# Antibody mutations against a DUF559 domain-containing protein

The target is a DUF559 domain-containing protein from Caulobacterales: MNRTALARRLRQRQTFAEKALWTLVRNRRLGGFKFQRQAVIDRYIVDFVCESAKVIVELDGAAHDGREEHDANRARILEPCGYLVLRFRNEQVLVDPGGTTDEILTVLRMGRA

The starting antibody Fv, numbered sequentially along each chain: VH: EVQLQESGPSLVKPSQTLSLTCSVTGDSGSSGDLSWIRKFPGNKLEYMGYIDYDDDTNYHPSLKSRISITRDTSKNQYYLQLNSVTTEDTATYYCASWDGTVWGAGTTVTVSS VL: DIVLTQSPATLSVTPGDSVSLSCRASQSVYGFLHWYQQKSHESPRLLIKYAYALMSGIPSRFSGSGSGTDFTLSINSVETEDFGMYFCQQSLIDPETFGGGTKLEIK

All structures and effects below come from computational prediction, and real binding may differ.

## Heavy tyrosine 53 to methionine

Heavy Tyr53, in CDR-H2, rests against the target's Arg28. What happens when methionine replaces the ring?

Prediction: Predicted affinity is higher than for the starting design. Met53 lies against the target's Asn27, perhaps because a flexible side chain follows this loop more easily. The variant becomes the incumbent, the best design so far and the basis for further mutations.

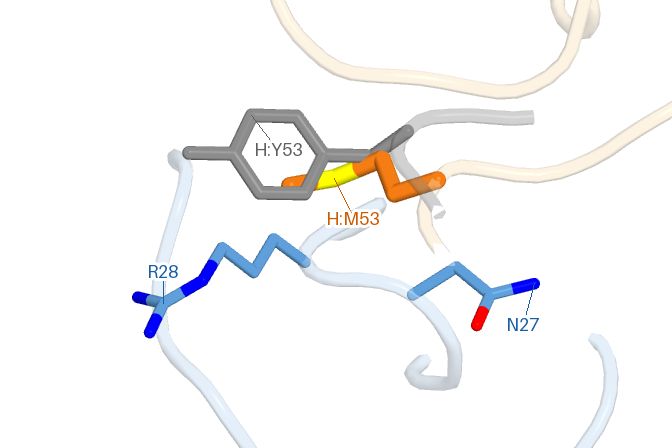
Heavy tyrosine 53 to methionine near target Asn27 and Arg28, with the old side chain gray, the new one orange and target residues blue. Here and below, any dashes link polar atoms that lie close in one sampled model; the text follows the consensus of the predictions, so the two can differ.

## Light phenylalanine 32 to leucine

Light Phe32, in CDR-L1, contacts the target's Ala20, Leu24, Leu94 and Pro97. Can leucine do the same job?

Prediction: The mutation is predicted to impair binding severely, and the incumbent stays. No reliable complex emerges. Leucine is hydrophobic too, but probably lacks the breadth to cover this patch.

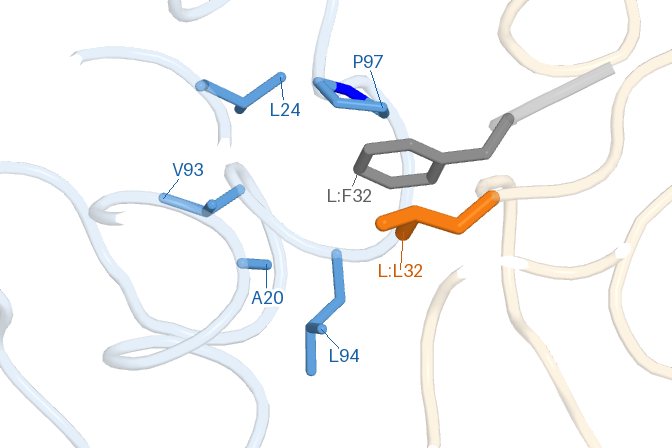
Light phenylalanine 32 to leucine, with target Ala20, Leu24, Leu94 and Pro97.

## Heavy aspartate 52 to threonine, light tyrosine 50 to asparagine

Heavy Asp52 hydrogen-bonds to the target's Asn27, while light Tyr50, in CDR-L2, covers its Leu24, Pro97 and Gly98. How do two small, neutral polar residues fare?

Prediction: A large predicted loss leaves the incumbent in place. The antibody's placement becomes uncertain. Losing the carboxylate, the aromatic ring or both could be responsible.

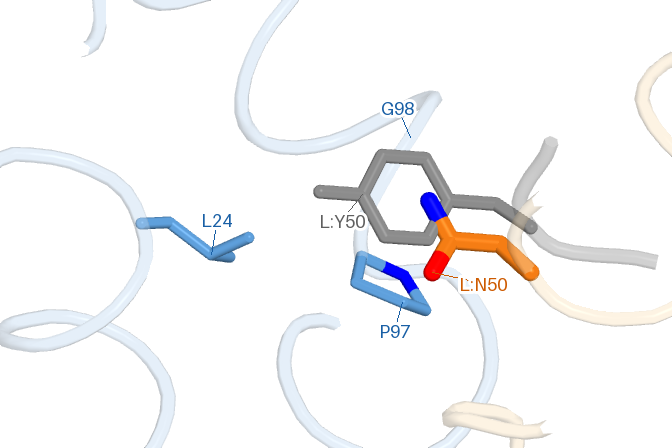
Light tyrosine 50 to asparagine, with target Leu24, Pro97 and Gly98.

## Heavy aspartate 52 to lysine

Here only heavy Asp52, the partner of target Asn27, changes. What does reversing its charge do?

Prediction: Predicted affinity is far lower, so the variant is dropped. Lys52 presses against the target's Arg26 and makes no bond to Asn27. Repulsion between the positive charges likely adds to the cost.

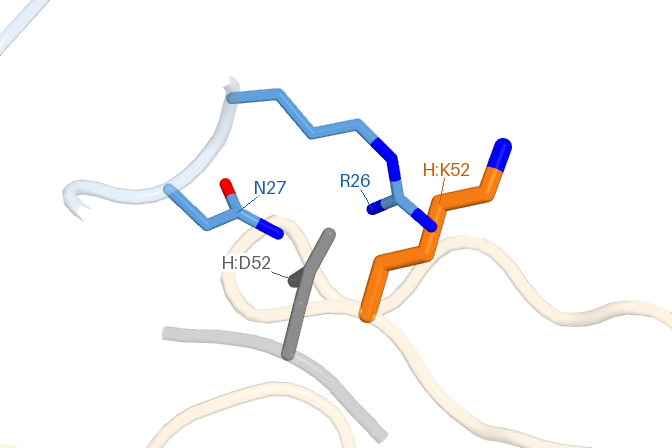
Heavy aspartate 52 to lysine, with target Arg26 and Asn27.

## Light glycine 31 to glutamine

The backbone of light Gly31 hydrogen-bonds to the backbone of target Leu94. What follows from adding a side chain?

Prediction: Binding is predicted to suffer greatly, and the incumbent holds. The model finds no dependable binding arrangement. Glycine may permit a close approach or loop shape that glutamine cannot.

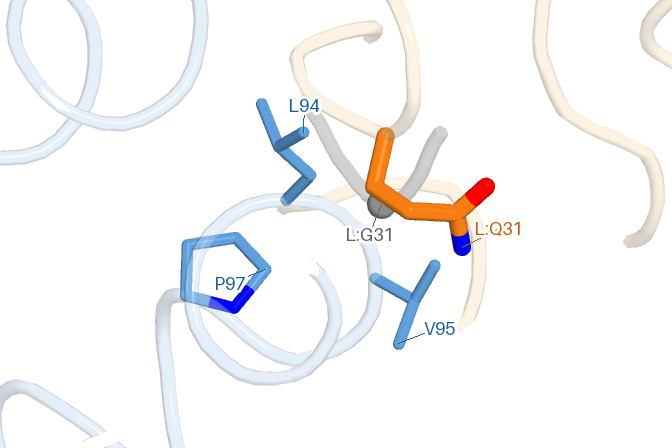
Light glycine 31 to glutamine, with target Leu94, Val95 and Pro97.

## Light leucine 92 to glutamine

Light Leu92, in CDR-L3, sits against the target's Phe16. How does a polar side chain of similar size compare?

Prediction: This is a predicted loss and is not kept. Gln92 only grazes the target's Phe16 and Leu94, suggesting that an amide suits this nonpolar surface poorly.

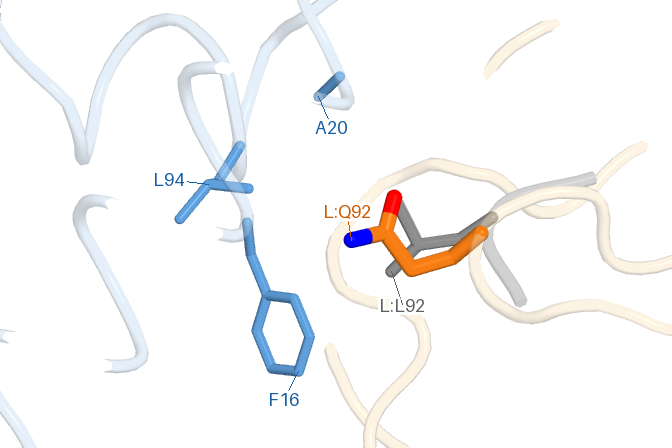
Light leucine 92 to glutamine, with target Phe16, Ala20 and Leu94.

## Light leucine 92 to isoleucine

Isoleucine branches nearer the backbone than light Leu92 does. Does that matter beside the target's Phe16?

Prediction: The mutation is predicted to improve binding and joins the incumbent. Ile92 keeps the Phe16 contact and also reaches the target's Ala20, so its shape probably fits this helix more closely.

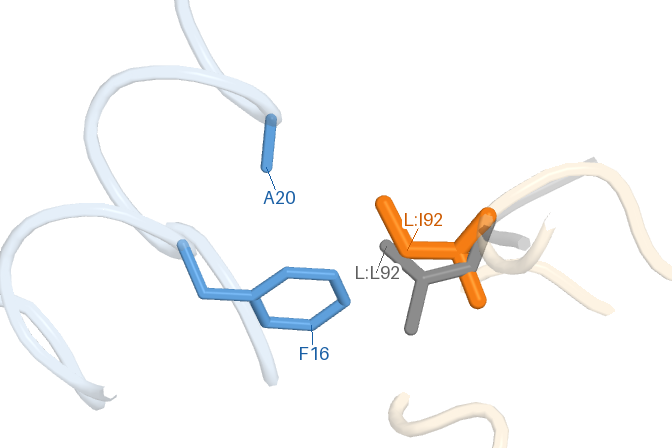
Light leucine 92 to isoleucine, with target Phe16 and Ala20.

## Heavy tyrosine 50 to asparagine, light tyrosine 50 to phenylalanine

Heavy Tyr50 hydrogen-bonds to the target's Arg26, and light Tyr50 lies over its Leu24, Pro97 and Gly98. What if one shrinks and the other loses its hydroxyl?

Prediction: Predicted affinity falls steeply, and the pair is set aside. The antibody shifts: heavy Asn50 has no stable contact, light Phe50 retains only Leu24, and heavy Asp33 loses a hydrogen bond to target Asn27. Either tyrosine may help hold the orientation.

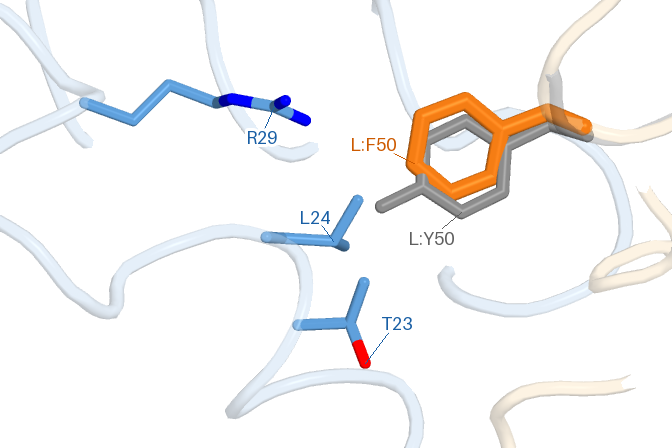
Light tyrosine 50 to phenylalanine, with the old binder laid onto the new pose, near target Thr23, Leu24 and Arg29.

## Light glycine 31 to arginine, light tyrosine 50 to glycine

Light Gly31 bonds to the backbone of target Leu94, and light Tyr50 covers nearby Pro97, Gly98 and Leu24. What comes of adding bulk at one site and removing it at the other?

Prediction: The predicted loss is large, so the incumbent remains. The complex cannot be modelled with confidence. Crowding at light 31 would fit the glutamine result, though removing the ring may also contribute.

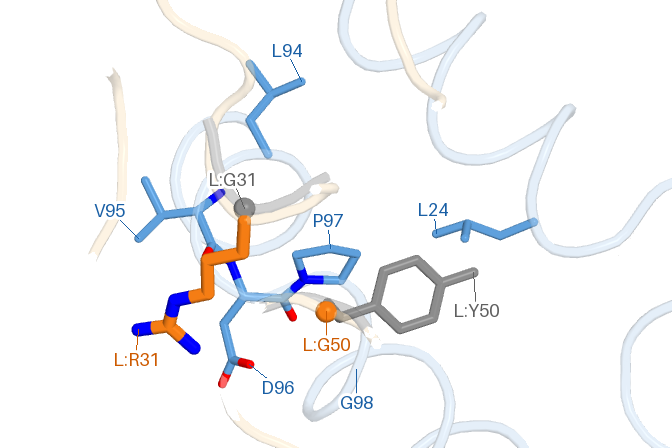
Light glycine 31 to arginine and tyrosine 50 to glycine, laid onto the earlier design's pose, near target Leu24, Leu94, Pro97 and Gly98.

## Light tyrosine 30 to arginine, light phenylalanine 32 to arginine

Light Tyr30 contacts the target's Phe16 and Leu94, and light Phe32 its Ala20, Leu24, Leu94 and Pro97. Can arginines stand in for these rings?

Prediction: Together they are predicted to impair binding drastically, and neither is kept. No trustworthy placement is found. Charged groups are probably costly to bury here, although the two effects cannot be separated.

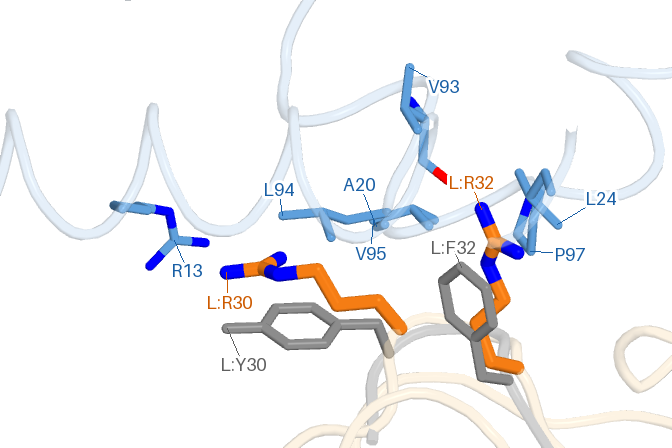
Light tyrosine 30 and phenylalanine 32 to arginine, laid onto the earlier design's pose, near target Arg13, Ala20, Leu24, Leu94 and Pro97.

## Light isoleucine 93 to leucine

Light Ile93 just brushes the target's Phe16. What does moving its branch point do?

Prediction: Predicted affinity is about the same, and Ile93 stays. Leu93 makes fuller contact with Phe16, but this brings no evident benefit.

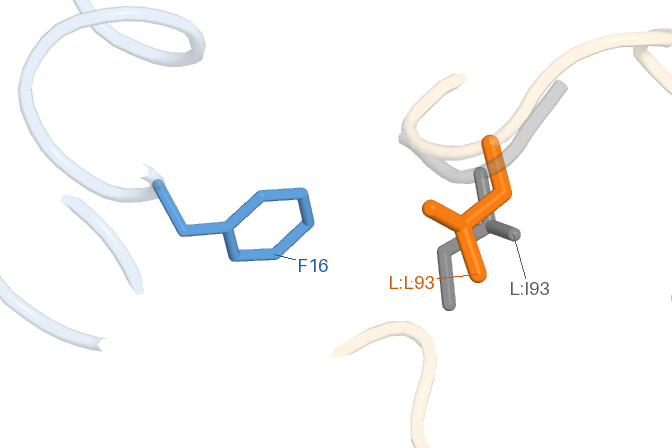
Light isoleucine 93 to leucine, with target Phe16.

## Heavy serine 30 to threonine, light alanine 53 to lysine

Neither heavy Ser30, in CDR-H1, nor light Ala53, in CDR-L2, touches the target consistently. What do larger side chains do here?

Prediction: A predicted gain makes this variant the incumbent. Light Lys53 forms a salt bridge with the target's Asp102, while heavy Thr30 still has no lasting contact. The charge pair is a plausible explanation, but neither mutation is tested alone.

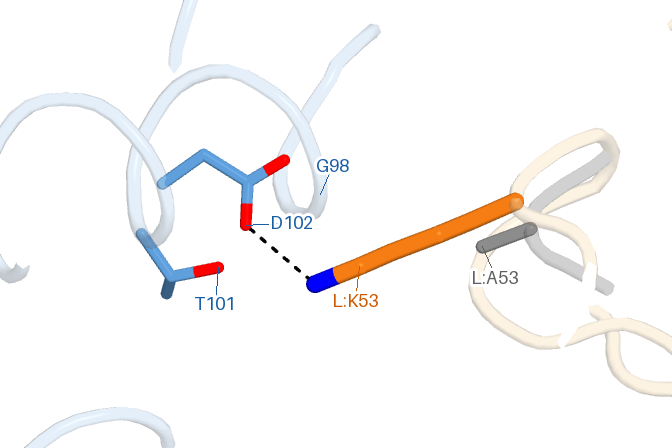
Light alanine 53 to lysine, with target Gly98, Thr101 and Asp102.

## Heavy aspartate 52 to glutamate, heavy aspartate 56 to serine

Heavy Asp52 now forms a salt bridge with the target's Arg26 and nestles against Asn27, hydrogen-bonding to it. Heavy Asp56 has no regular partner. What if one acid lengthens and the other goes?

Prediction: Predicted binding is essentially unchanged, so the incumbent stands. Glu52 keeps both bonds but is less snug against Asn27, and heavy Ser31 gains a hydrogen bond to that residue's backbone. Ser56 remains unengaged. Keeping the charge at heavy 52 seems to matter more than length.

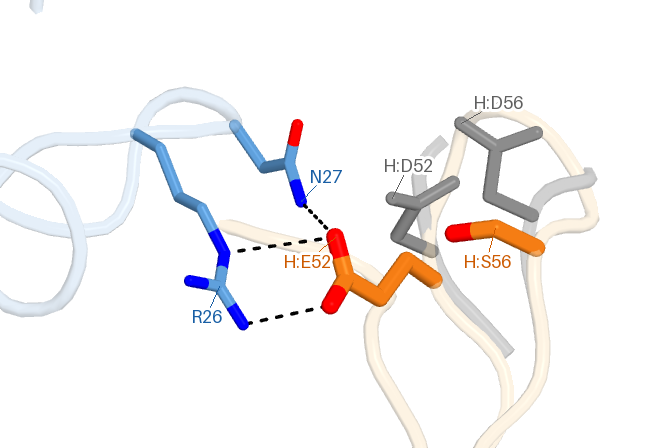
Heavy aspartate 52 to glutamate and aspartate 56 to serine, with target Arg26 and Asn27.

## Heavy serine 31 to asparagine

In the incumbent, heavy Ser31 makes no persistent target contact. What does an amide change?

Prediction: The effect on predicted affinity is neutral, and serine stays. Asn31 hydrogen-bonds to the backbone of target Asn27 and leans on Arg28. The new bond may merely replace one with water.

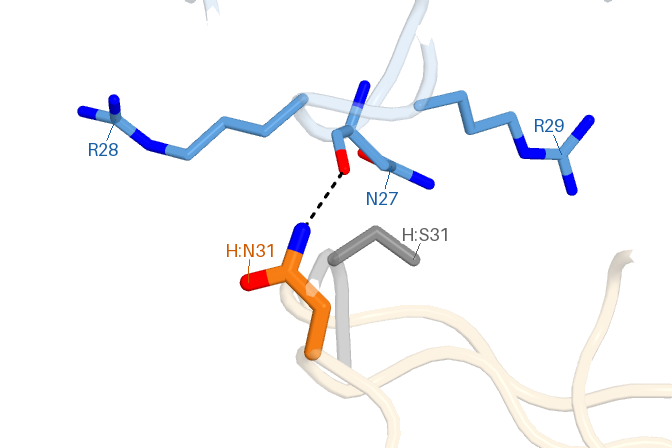
Heavy serine 31 to asparagine, with target Asn27, Arg28 and Arg29.

## Heavy aspartate 56 to serine

Heavy Asp56, in CDR-H2, has no firm contact with the target. What does serine do on its own?

Prediction: Predicted affinity holds level, and the mutation is not adopted. Ser56 also stays clear of the target, so this charge appears dispensable.

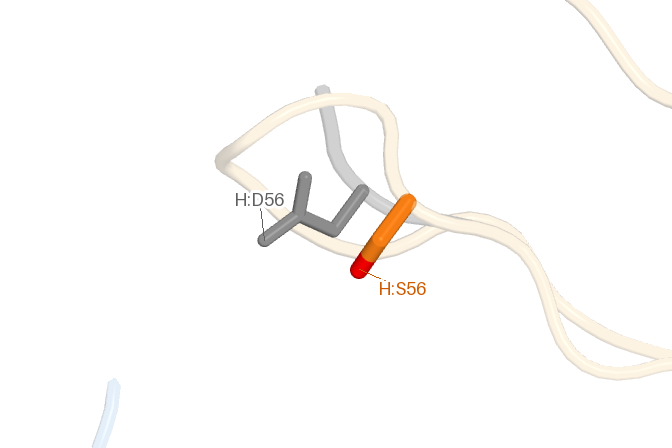
Heavy aspartate 56 to serine, with no target residue close enough to draw.

## Heavy threonine 101 to valine, light serine 91 to threonine

Heavy Thr101, in CDR-H3, and light Ser91, in CDR-L3, both lack stable target contacts. Do conservative mutations here register?

Prediction: There is no appreciable predicted change, and the incumbent is retained. Neither new residue engages the target, which likely explains the result.

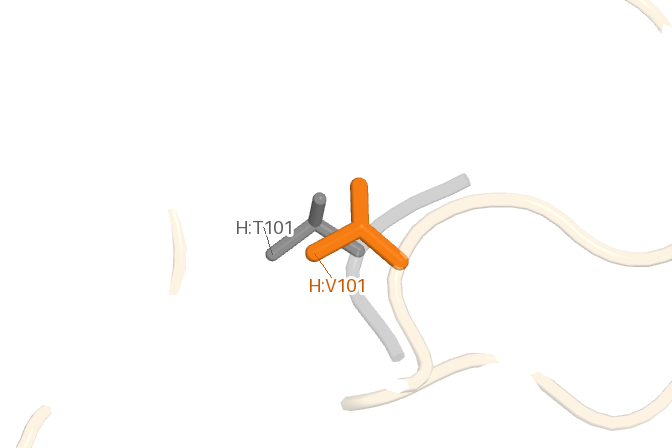
Heavy threonine 101 to valine, with no target residue close enough to draw.

## The resulting design

The best design carries heavy tyrosine 53 to methionine, heavy serine 30 to threonine, light leucine 92 to isoleucine and light alanine 53 to lysine. Its interface is confidently modelled, and its predicted affinity is far higher than at the start.

Its sequence is: VH: EVQLQESGPSLVKPSQTLSLTCSVTGDSGTSGDLSWIRKFPGNKLEYMGYIDMDDDTNYHPSLKSRISITRDTSKNQYYLQLNSVTTEDTATYYCASWDGTVWGAGTTVTVSS VL: DIVLTQSPATLSVTPGDSVSLSCRASQSVYGFLHWYQQKSHESPRLLIKYAYKLMSGIPSRFSGSGSGTDFTLSINSVETEDFGMYFCQQSIIDPETFGGGTKLEIK

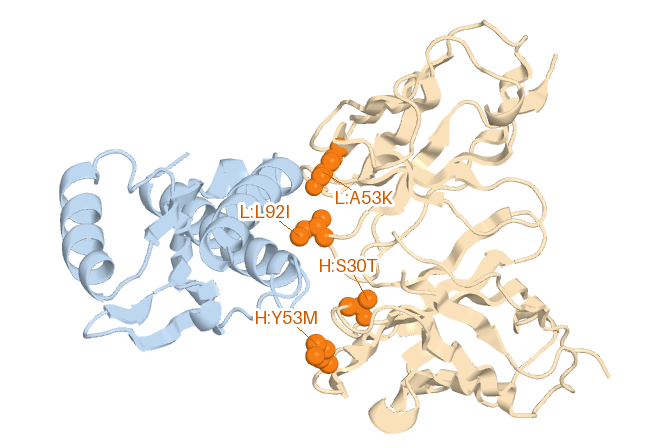
The final complex, with the target pale blue, the binder pale orange and side chains that differ from the start as orange spheres.

## What this target wants

Over the target's nonpolar patch of Phe16, Ala20, Leu24, Leu94 and Pro97, the predictions favor light Phe32, Gly31 and Ile92. They also support keeping light Tyr30 and Tyr50, though these change only in paired mutations. At the edge, light Tyr52 hydrogen-bonds to target Asp96, and light Lys53 pairs with Asp102.

Along the target's basic loop, Arg26 to Arg29, the predictions favor an acid at heavy 52 and methionine at heavy 53. Heavy Tyr50 bonds to Arg26, while heavy Asp33 and Trp98, never mutated, meet Arg29 with a salt bridge and an aromatic face.

They argue against positive charge at heavy 52, bulk at light 31, a smaller side chain at light 32, and polar or charged replacements over the nonpolar patch. An added contact alone, as at heavy 31 or light 93, does not ensure higher predicted affinity.